# Changing side chains on a minibinder for a DUF2147 protein

The surface covered by this binder was a stretch of beta strands and neighbouring loops, largely hydrophobic with polar residues around the edge. It belonged to a DUF2147 domain-containing protein from Phyllobacteriaceae, and the sequence used may be just one domain.

Target sequence: MKSCLLAAWLTLLAPMAQSGAETFLCVGERATGFNWTGAGWQVGEVNASDRIFVVQPSSTLDDYTVTRMGDAAPSHYCPVLRRPDASLLLFCGGLGNGFTFSSKTLRFQENYGIGYTNAGDSNANRPYLLIGKCIRLELRGSVR

Starting minibinder, 78 residues: MPPKYRAELLNDSDDDDVAVVPVYVPEVGDTVRVEIPAGAEIEAVDSFVDPEGHLVLVVRYETADGERRWNAFQVVEA

Modelled complex:
């Protein structure tokens, strides 16, 4: 099998220079879930407006991070998925917590459930599903 | 004394009536003037640095109408 020359030739024609990474700022708009009343869980609206996420490439890995504004560390490391139109799709998280994002629609979803599963009944542990919108940041130069 | 830094708005905005408000930015150790709608009240200021070293400031506020909104700015040298 002596067809390796075509593959090598094609890779030489596609330079590996990478454009700048894309960063997105995602802000919660609506959330629903369960509220603890002291005697039971009740379906209801959950405040979404203080949920702000930075979605950006990892500085050390070939994936994306999701970090809630104000936190020191990412809540998620997301494998990079690309649709056929090259738009970014993130689908990440484990049992009980998750984050999804599309650069085509500039929409995201965050869900939180691990507190209900692992901890006592309280509103500190309320499970919820949150939706919102993002903007693509067009950043130039550096202050540092 | 001239300012060392300025804020470039990153959101789309249709607001015509804006107020200029000073905001302390720890990453540069200085205040930066930002534009928000006139009559708005700042609720929170957050910042982060992207992988390429760009400094972004997020200002959340409540408009005079009670609407919660936010502006994002890139902090650059003036």
């Amino acid at each position: 099998m002596k067809s390796c020359l075509l593959a090598a030739w094609l890779t030489l024609l596609a330079p590996m220079a990478q454009s700048g990474a894309e960063t997105f700022l995602c802000v919660g708009e609506r959330a629903t879930g369960f509220n603890w009343t002291g005697a039971g869980w009740q379906v209801g609206e959950v405040n979404a407006s203080d949920r702000i996420f930075v979605v950006q490439p990892s500085s050390t890995l070939d994936d994306y991070t999701v970090t809630r504004m104000g936190d020191a560390a990412p809540s998620h490391y997301c494998p990079v998925l690309r649709r056929p139109d090259a738009s970014l799709l993130l689908f990440c998280g484990g049992l009980g917590n998750g984050f999804t994002f599309s650069s085509k629609t500039l929409r995201f979803q965050e869900n939180y459930g691990i507190g209900y599963t692992n901890a006592g009944d309280s509103n500190a542990n309320r499970p919820y599903l949150l939706i919102g919108k993002c903007i693509r940041l067009e950043l130039r130069g550096s202050v540092r | 004394m001239p300012p060392k830094y300025r804020a470039e708005l990153l959101n789309d905005s249709d607001d015509d009536d804006v107020a200029v408000v000073p905001v302390y930015v720890p990453e540069v150790g200085d205040t930066v003037r930002v534009e928000i709608p006139a009559g708005a009240e700042i609720e929170a200021v957050d910042s982060f640095v992207d992988p390429e070293g760009h400094l972004v400031l997020v200002v959340r506020y409540e408009t005079a109408d009670g609407e919660r909104r936010w502006n994002a700015f890139q902090v650059v040298e003036a």

Nothing was measured at the bench: every structure and every effect on binding here came from a model's prediction.

The binder faced the target mainly with its fourth, fifth and sixth strands, covering the target's Leu25, Val27, Val54, Met69, Ile135, Leu137 and Leu139. At the edge, binder Glu8 formed a salt bridge with target Arg140. Each step changed one binder residue and was compared with the reference, meaning the best design so far, initially the starting one.

## Step 1: Trp70Phe

For Trp70Phe, the predicted outcome was essentially no change in affinity. The tryptophan, on the binder's sixth strand, lay against the target's Leu25, Val27 and Ile135, and phenylalanine reached the same residues. A smaller aromatic ring apparently covered this patch well enough. Binder Phe48 lost contact with target Leu137 at no evident cost, and the reference kept Trp70.

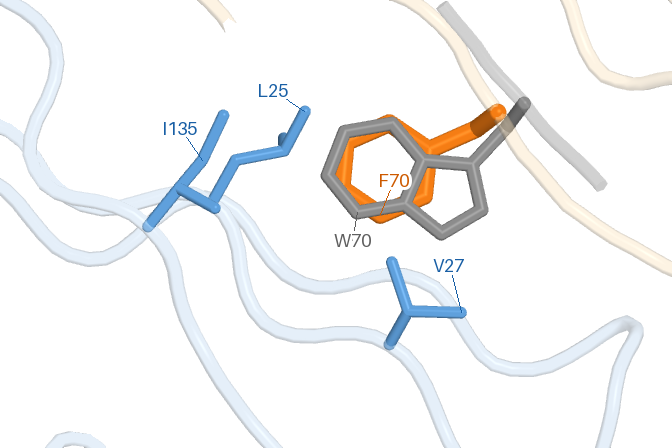
Trp70Phe beside target Leu25, Val27 and Ile135, with the old side chain gray, the new one orange and target residues blue. Dashes in these pictures mark polar contacts in a single prediction; the discussion ignores those that don't recur across predictions.

## Step 2: Val56Trp

With Val56Trp, the binder's modelled hold on the target loosened sharply. The valine, on the fifth strand, had rested against the target's Leu137 and Leu139, whereas the variant could not be placed reliably. Tryptophan is hydrophobic too, so the likely trouble was its bulk in a space that suited valine. The change was dropped.

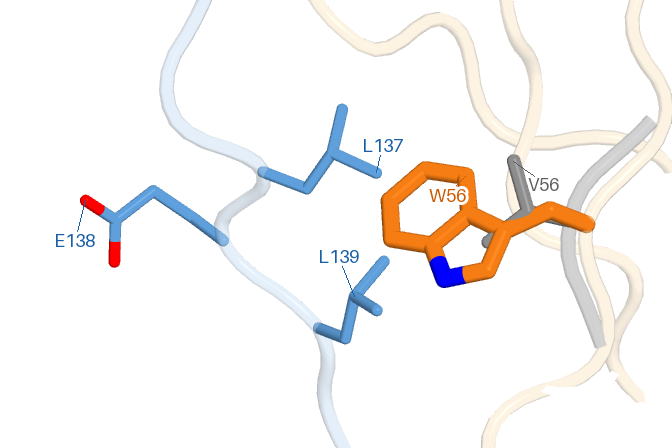
Val56Trp overlaid on the earlier pose, with target Leu137, Glu138 and Leu139.

## Step 3: Ile42Val

Given Ile42Val, the binder was expected to bind about as strongly as the reference. Neither side chain at this fourth-strand position made lasting contact with the target, so removing a methyl group probably mattered little. Binder Arg60 picked up a hydrogen bond to the backbone of target Ser49, without a clear benefit. Ile42 stayed.

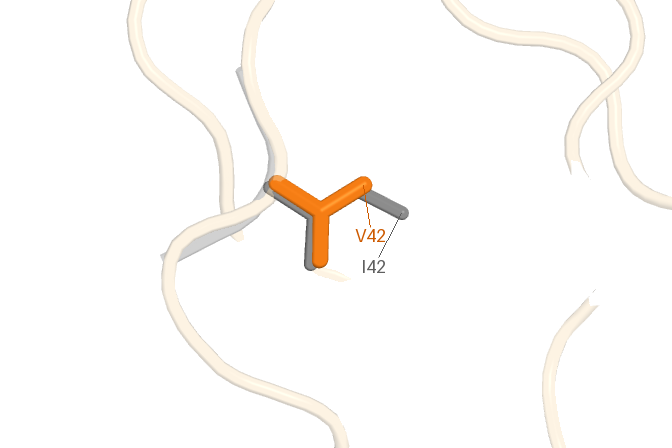
Ile42Val, with the old binder overlaid on the new pose and no target residue close enough to draw.

## Step 4: Glu52Asp

The Glu52Asp variant showed practically unchanged binding in the prediction. The glutamate sat in a binder loop and only grazed target Gly20, while the shorter aspartate had no consistent partner. The swap kept the charge and gave up very little contact, which plausibly explained the tie. Glu52 was retained.

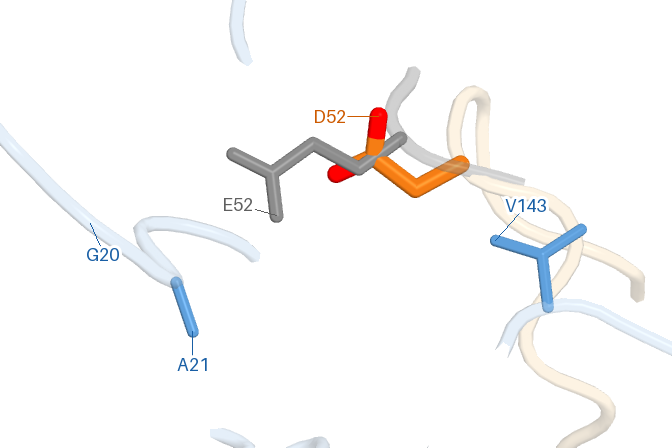
Glu52Asp near target Gly20, Ala21 and Val143.

## Step 5: Ala72Asn

For Ala72Asn, the computed result was a large loss of affinity. The alanine, on the sixth strand, had only brushed target Leu25, yet with asparagine the model found no dependable binding arrangement. A larger, polar amide may have been crowded against a hydrophobic surface that offered no hydrogen-bond partners. Light contact evidently did not mean spare room, and Ala72 stayed.

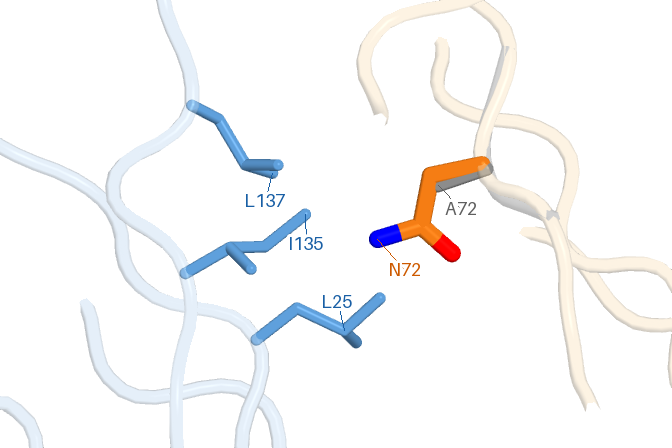
Ala72Asn overlaid on the earlier pose, with target Leu25, Ile135 and Leu137.

## Step 6: Gln74Trp

With Gln74Trp, the predicted hold on the target loosened. The glutamine, further along the sixth strand, had both leaned on target Leu139 and hydrogen-bonded to the backbone of target Arg140. The variant's placement was uncertain. A rigid indole probably could not reproduce the reach and bonding geometry of the flexible amide, and it was not kept.

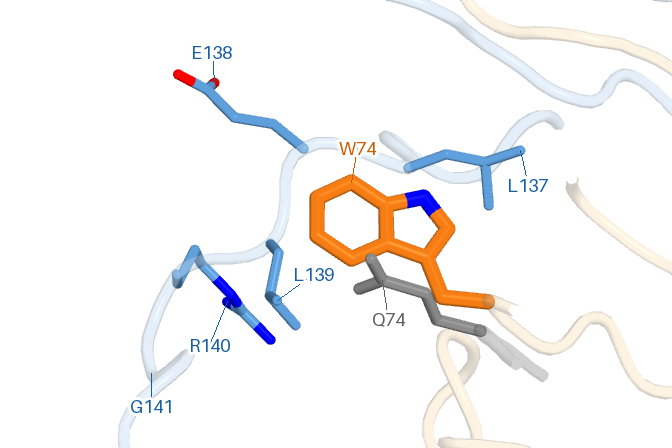
Gln74Trp beside the target stretch from Leu137 to Gly141.

## Step 7: His54Asp

Carrying His54Asp, the binder was predicted to bind less strongly. The histidine, on the fifth strand, had nestled against the target's Leu139, Arg140 and Gly141 and hydrogen-bonded to the Gly141 backbone. Aspartate yielded no trustworthy complex. An acid near an arginine can look attractive, but losing the ring's surface and its hydrogen bond apparently mattered more. His54 remained.

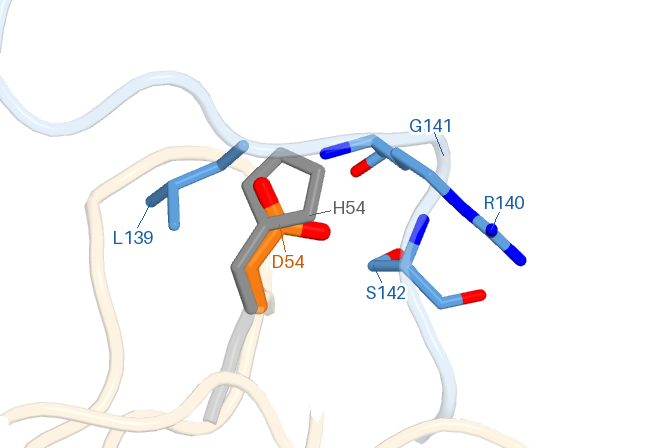
His54Asp with target Leu139, Arg140, Gly141 and Ser142.

## Step 8: Arg68Tyr

The Arg68Tyr variant showed much the same modelled binding as the reference. On the sixth strand, the arginine had hydrogen-bonded to target Ser49, which tyrosine only skimmed. Meanwhile binder Arg60 gained hydrogen bonds to that serine and binder Asp46 bonded to the backbone of target Gly70, while binder Phe48 slipped off target Leu137. These shifts may have balanced out. The reference kept Arg68.

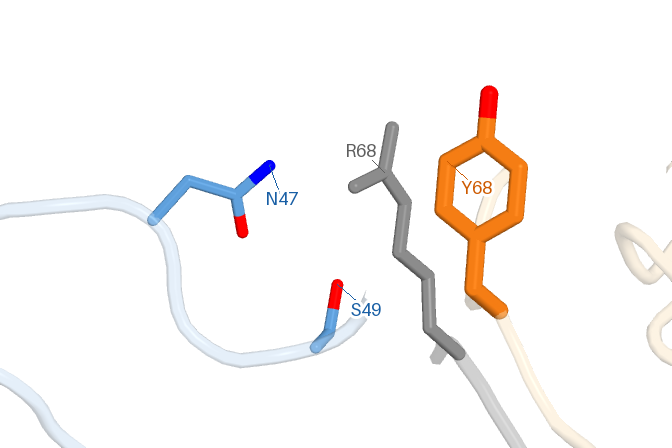
Arg68Tyr near target Asn47 and Ser49.

## Step 9: His54Thr

For His54Thr, the prediction was a steep loss of affinity. The histidine's contacts with the target loop from Leu139 to Gly141 gave way to a complex the model could not settle on. Threonine is neutral, so charge alone could not explain both results at this position. More likely, both replacements were too short to stand in for the ring. This one was discarded too.

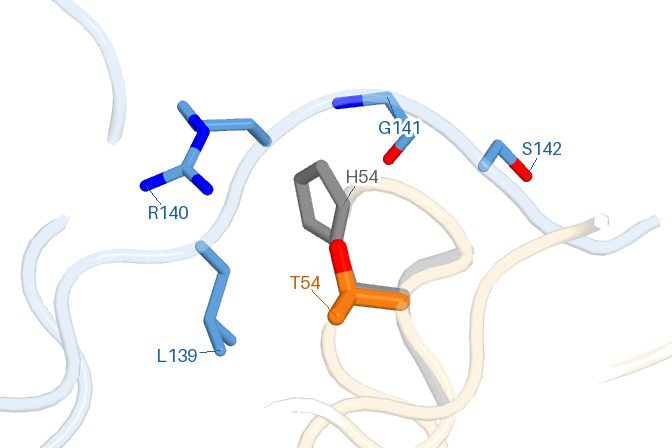
His54Thr overlaid on the earlier pose, with target Leu139 through Ser142.

## Step 10: Gly53Thr

With Gly53Thr, the computed hold on the target was about unchanged. The glycine, at the start of the fifth strand, had grazed target Ser142, and threonine extended that faint contact to Val143 and Arg144.

Elsewhere, binder Asp46 and Val58 reached target Ile52, and Val58 also met target Val27. Binder Leu10 and Phe48 left target Leu137, and Phe48 also left target Thr23. The trade brought no clear gain, so Gly53 stayed.

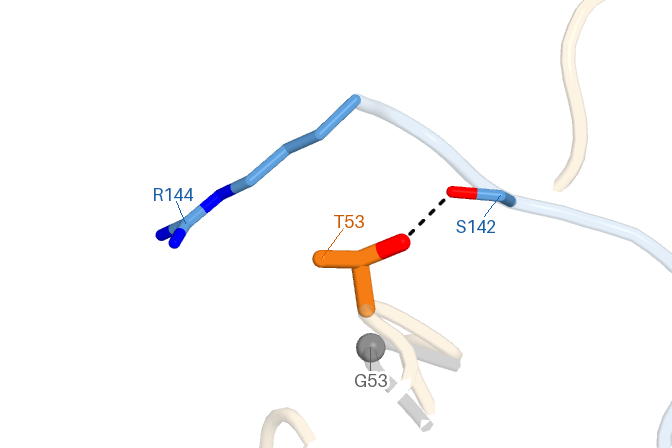
Gly53Thr near target Ser142 and Arg144, with the old binder overlaid on the new pose.

## Step 11: Leu10Gly

With Leu10Gly in place, the binder was expected to bind less strongly. The leucine had reached from a binder loop onto the target's Leu137 and Leu139, and without it the binding mode was uncertain. Glycine removed a hydrophobic contact and may also have made the loop floppier. The change was rejected.

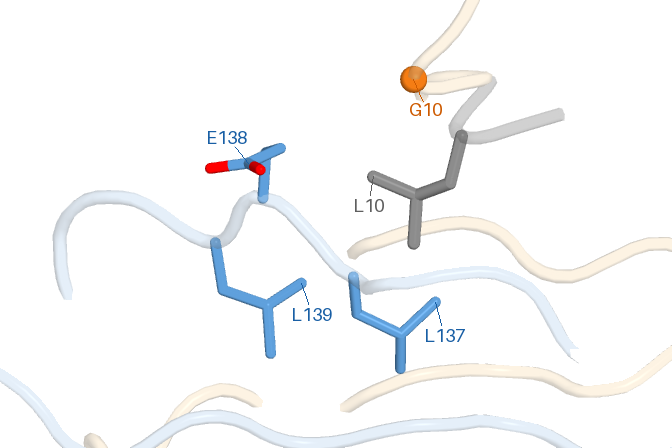
Leu10Gly overlaid on the earlier pose, with target Leu137, Glu138 and Leu139.

## Step 12: Phe48Trp

The Phe48Trp variant showed reduced predicted binding. From the fourth strand, the phenylalanine had fitted among the target's Thr23, Val54, Met69 and Leu137, while tryptophan gave no convincing placement. With neighbours on several sides, the site probably had little room for a fused ring. Phe48 was kept.

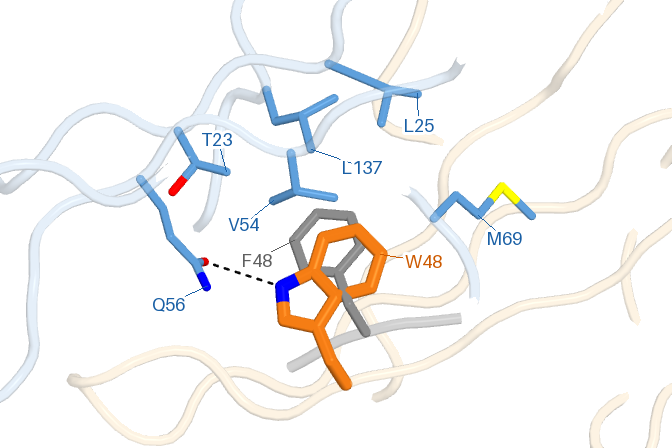
Phe48Trp among target Thr23, Leu25, Val54, Gln56, Met69 and Leu137.

## Step 13: Asn11Tyr

For Asn11Tyr, the model gave no real change in affinity. The loop asparagine had hardly reached target Ile135, whereas tyrosine lay properly against it. Binder Phe48 again lost target Leu137. That loss had accompanied other ties, so the contacts did not clearly explain why the added one failed to help. Asn11 stayed.

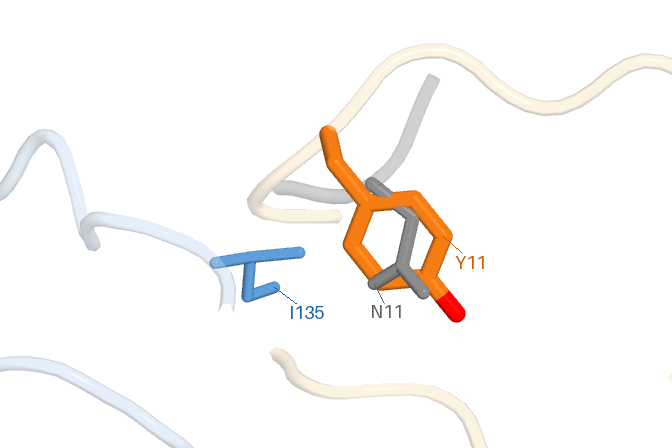
Asn11Tyr beside target Ile135.

## Step 14: Leu10Trp

With Leu10Trp, the modelled hold loosened greatly. In place of leucine's fit against target Leu137 and Leu139, there was no reliably positioned complex. Taken with the glycine result, this suggested that the loop position needed a hydrophobic side chain of moderate size. The reference kept leucine.

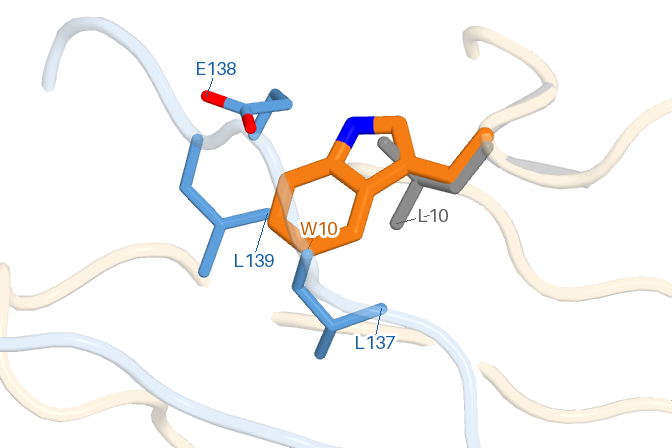
Leu10Trp overlaid on the earlier pose, with target Leu137, Glu138 and Leu139.

## Step 15: Gln74Asp

Changed by Gln74Asp, the binder was predicted to bind less strongly. The model could not place this variant with confidence either. Aspartate is shorter than glutamine and normally cannot donate a side-chain hydrogen bond, so it was poorly equipped to cover target Leu139 and reach the Arg140 backbone. As with tryptophan, the missing amide geometry was a plausible cause. Gln74 remained.

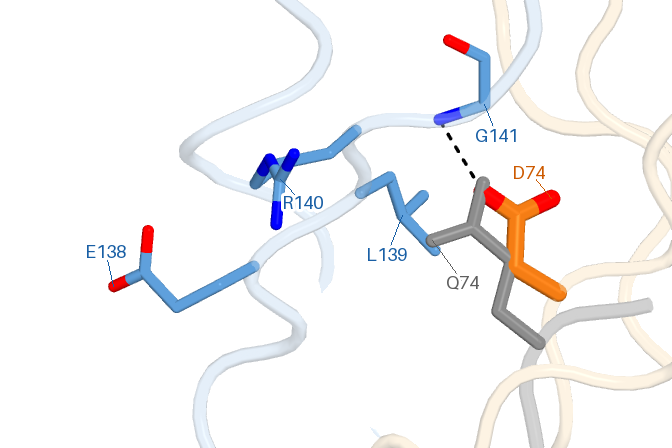
Gln74Asp with target Glu138, Leu139, Arg140 and Gly141.

## Step 16: Asp50Tyr

The Asp50Tyr variant showed greatly improved binding in the prediction. On the fourth strand, the aspartate had touched only target Leu139, an unfavorable partner for a charge. Tyrosine spread across the target's Thr23, Val54, Leu137 and Leu139, and the binder shifted its pose.

Binder Asp46 and Val58 gained target Ile52, and Val58 gained target Val27. Binder Leu10 and Phe48 gave up target Leu137, and Phe48 gave up target Thr23. The same exchange had come with a tie in step 10, so the gain probably arose from replacing the acid with a more hydrophobic side chain. This variant became the reference.

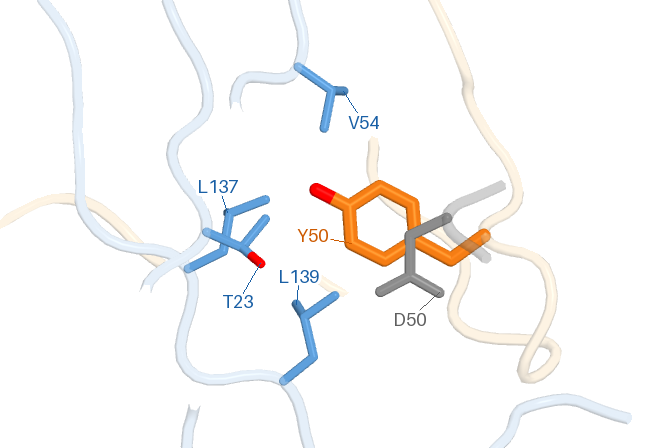
Asp50Tyr with target Thr23, Val54, Leu137 and Leu139, the old binder overlaid on the new pose.

## Step 17: Arg60Gln

For Arg60Gln, the expected outcome was affinity about equal to that of the Tyr50 reference. There, the fifth-strand arginine touched target Ser49 and hydrogen-bonded to the target backbone at Gly28, Ala48 and Ser49. Glutamine kept the Ser49 interactions and added contact with target Val27, while binder Arg68 formed a salt bridge with target Glu45. These additions may have offset the lost bonds. Arg60 was retained.

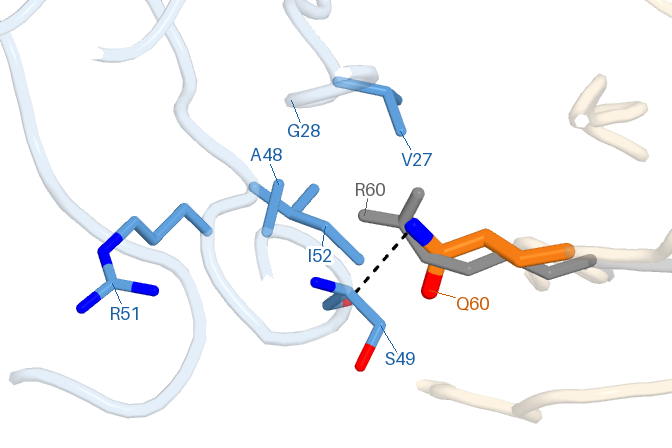
Arg60Gln among target Val27, Gly28, Ala48, Ser49, Arg51 and Ile52.

## Step 18: Tyr50Ile

With Tyr50Ile, the predicted hold on the target tightened. Of the tyrosine's target partners, Thr23, Val54, Leu137 and Leu139, isoleucine kept only Val54. However, binder Phe48 gained target Leu25, and binder Glu52 formed a hydrogen bond with target Gln56.

The compact side chain, whose branching suits a strand, may have let its neighbours seat better. Both tyrosine and isoleucine removed the original charge, so an aromatic ring did not appear necessary. Ile50 was carried forward.

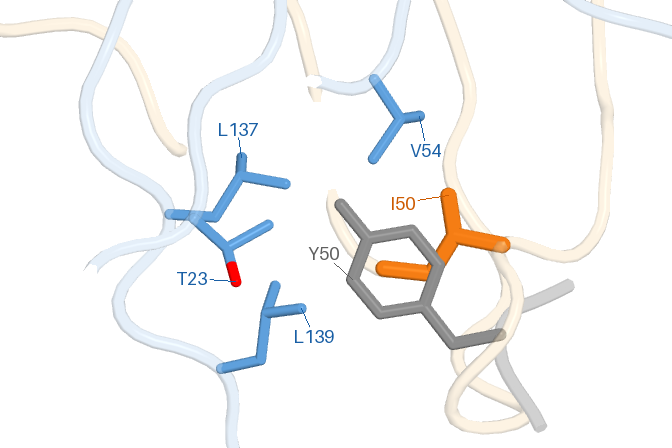
Tyr50Ile with target Thr23, Val54, Leu137 and Leu139.

## The resulting design

The best design differed from the start only by Asp50Ile, reached by way of tyrosine. It was predicted to bind far better than the starting binder, with a confidently modelled interface.

Final sequence: MPPKYRAELLNDSDDDDVAVVPVYVPEVGDTVRVEIPAGAEIEAVDSFVIPEGHLVLVVRYETADGERRWNAFQVVEA

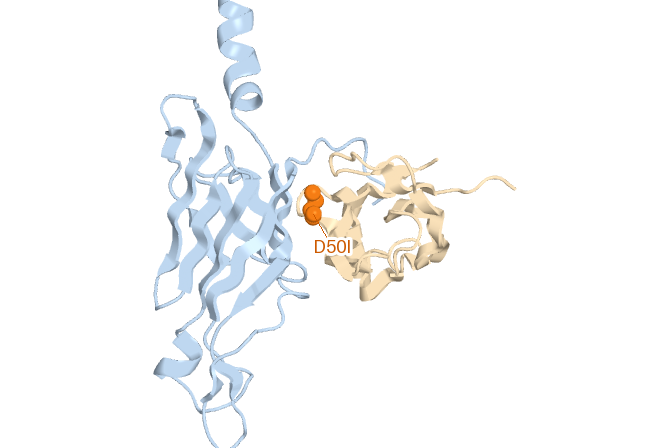
The whole final complex, with the target pale blue, the binder pale orange and the side chain that differs from the start as orange spheres.

## What this target wanted from a binder

The predictions favored hydrophobic side chains sized to their sites. At binder position 50, facing target Val54, isoleucine beat tyrosine, and both beat aspartate. Binder Phe48 ended up against the target's Leu25, Ile52 and Met69, and binder Leu10 against target Leu139. An aromatic at binder position 70 covered target Val27 and Ile135, with phenylalanine matching tryptophan in the starting design. Binder Val58 also met target Val27 and Ile52, though it was never varied.

Along the target loop around Leu139, the predictions favored keeping binder His54 and Gln74, polar side chains large enough to lie against the leucine, with Gln74 also bonding to the Arg140 backbone. Binder Glu8 kept its salt bridge to that arginine but went untested. Binder positions 11, 42, 52, 53, 60 and 68 each tolerated the one change tried.

The predictions argued against tryptophan at binder positions 10, 48, 56 and 74, short side chains at 54 and 74, glycine at 10, asparagine in place of the small Ala72, and an acid at 50.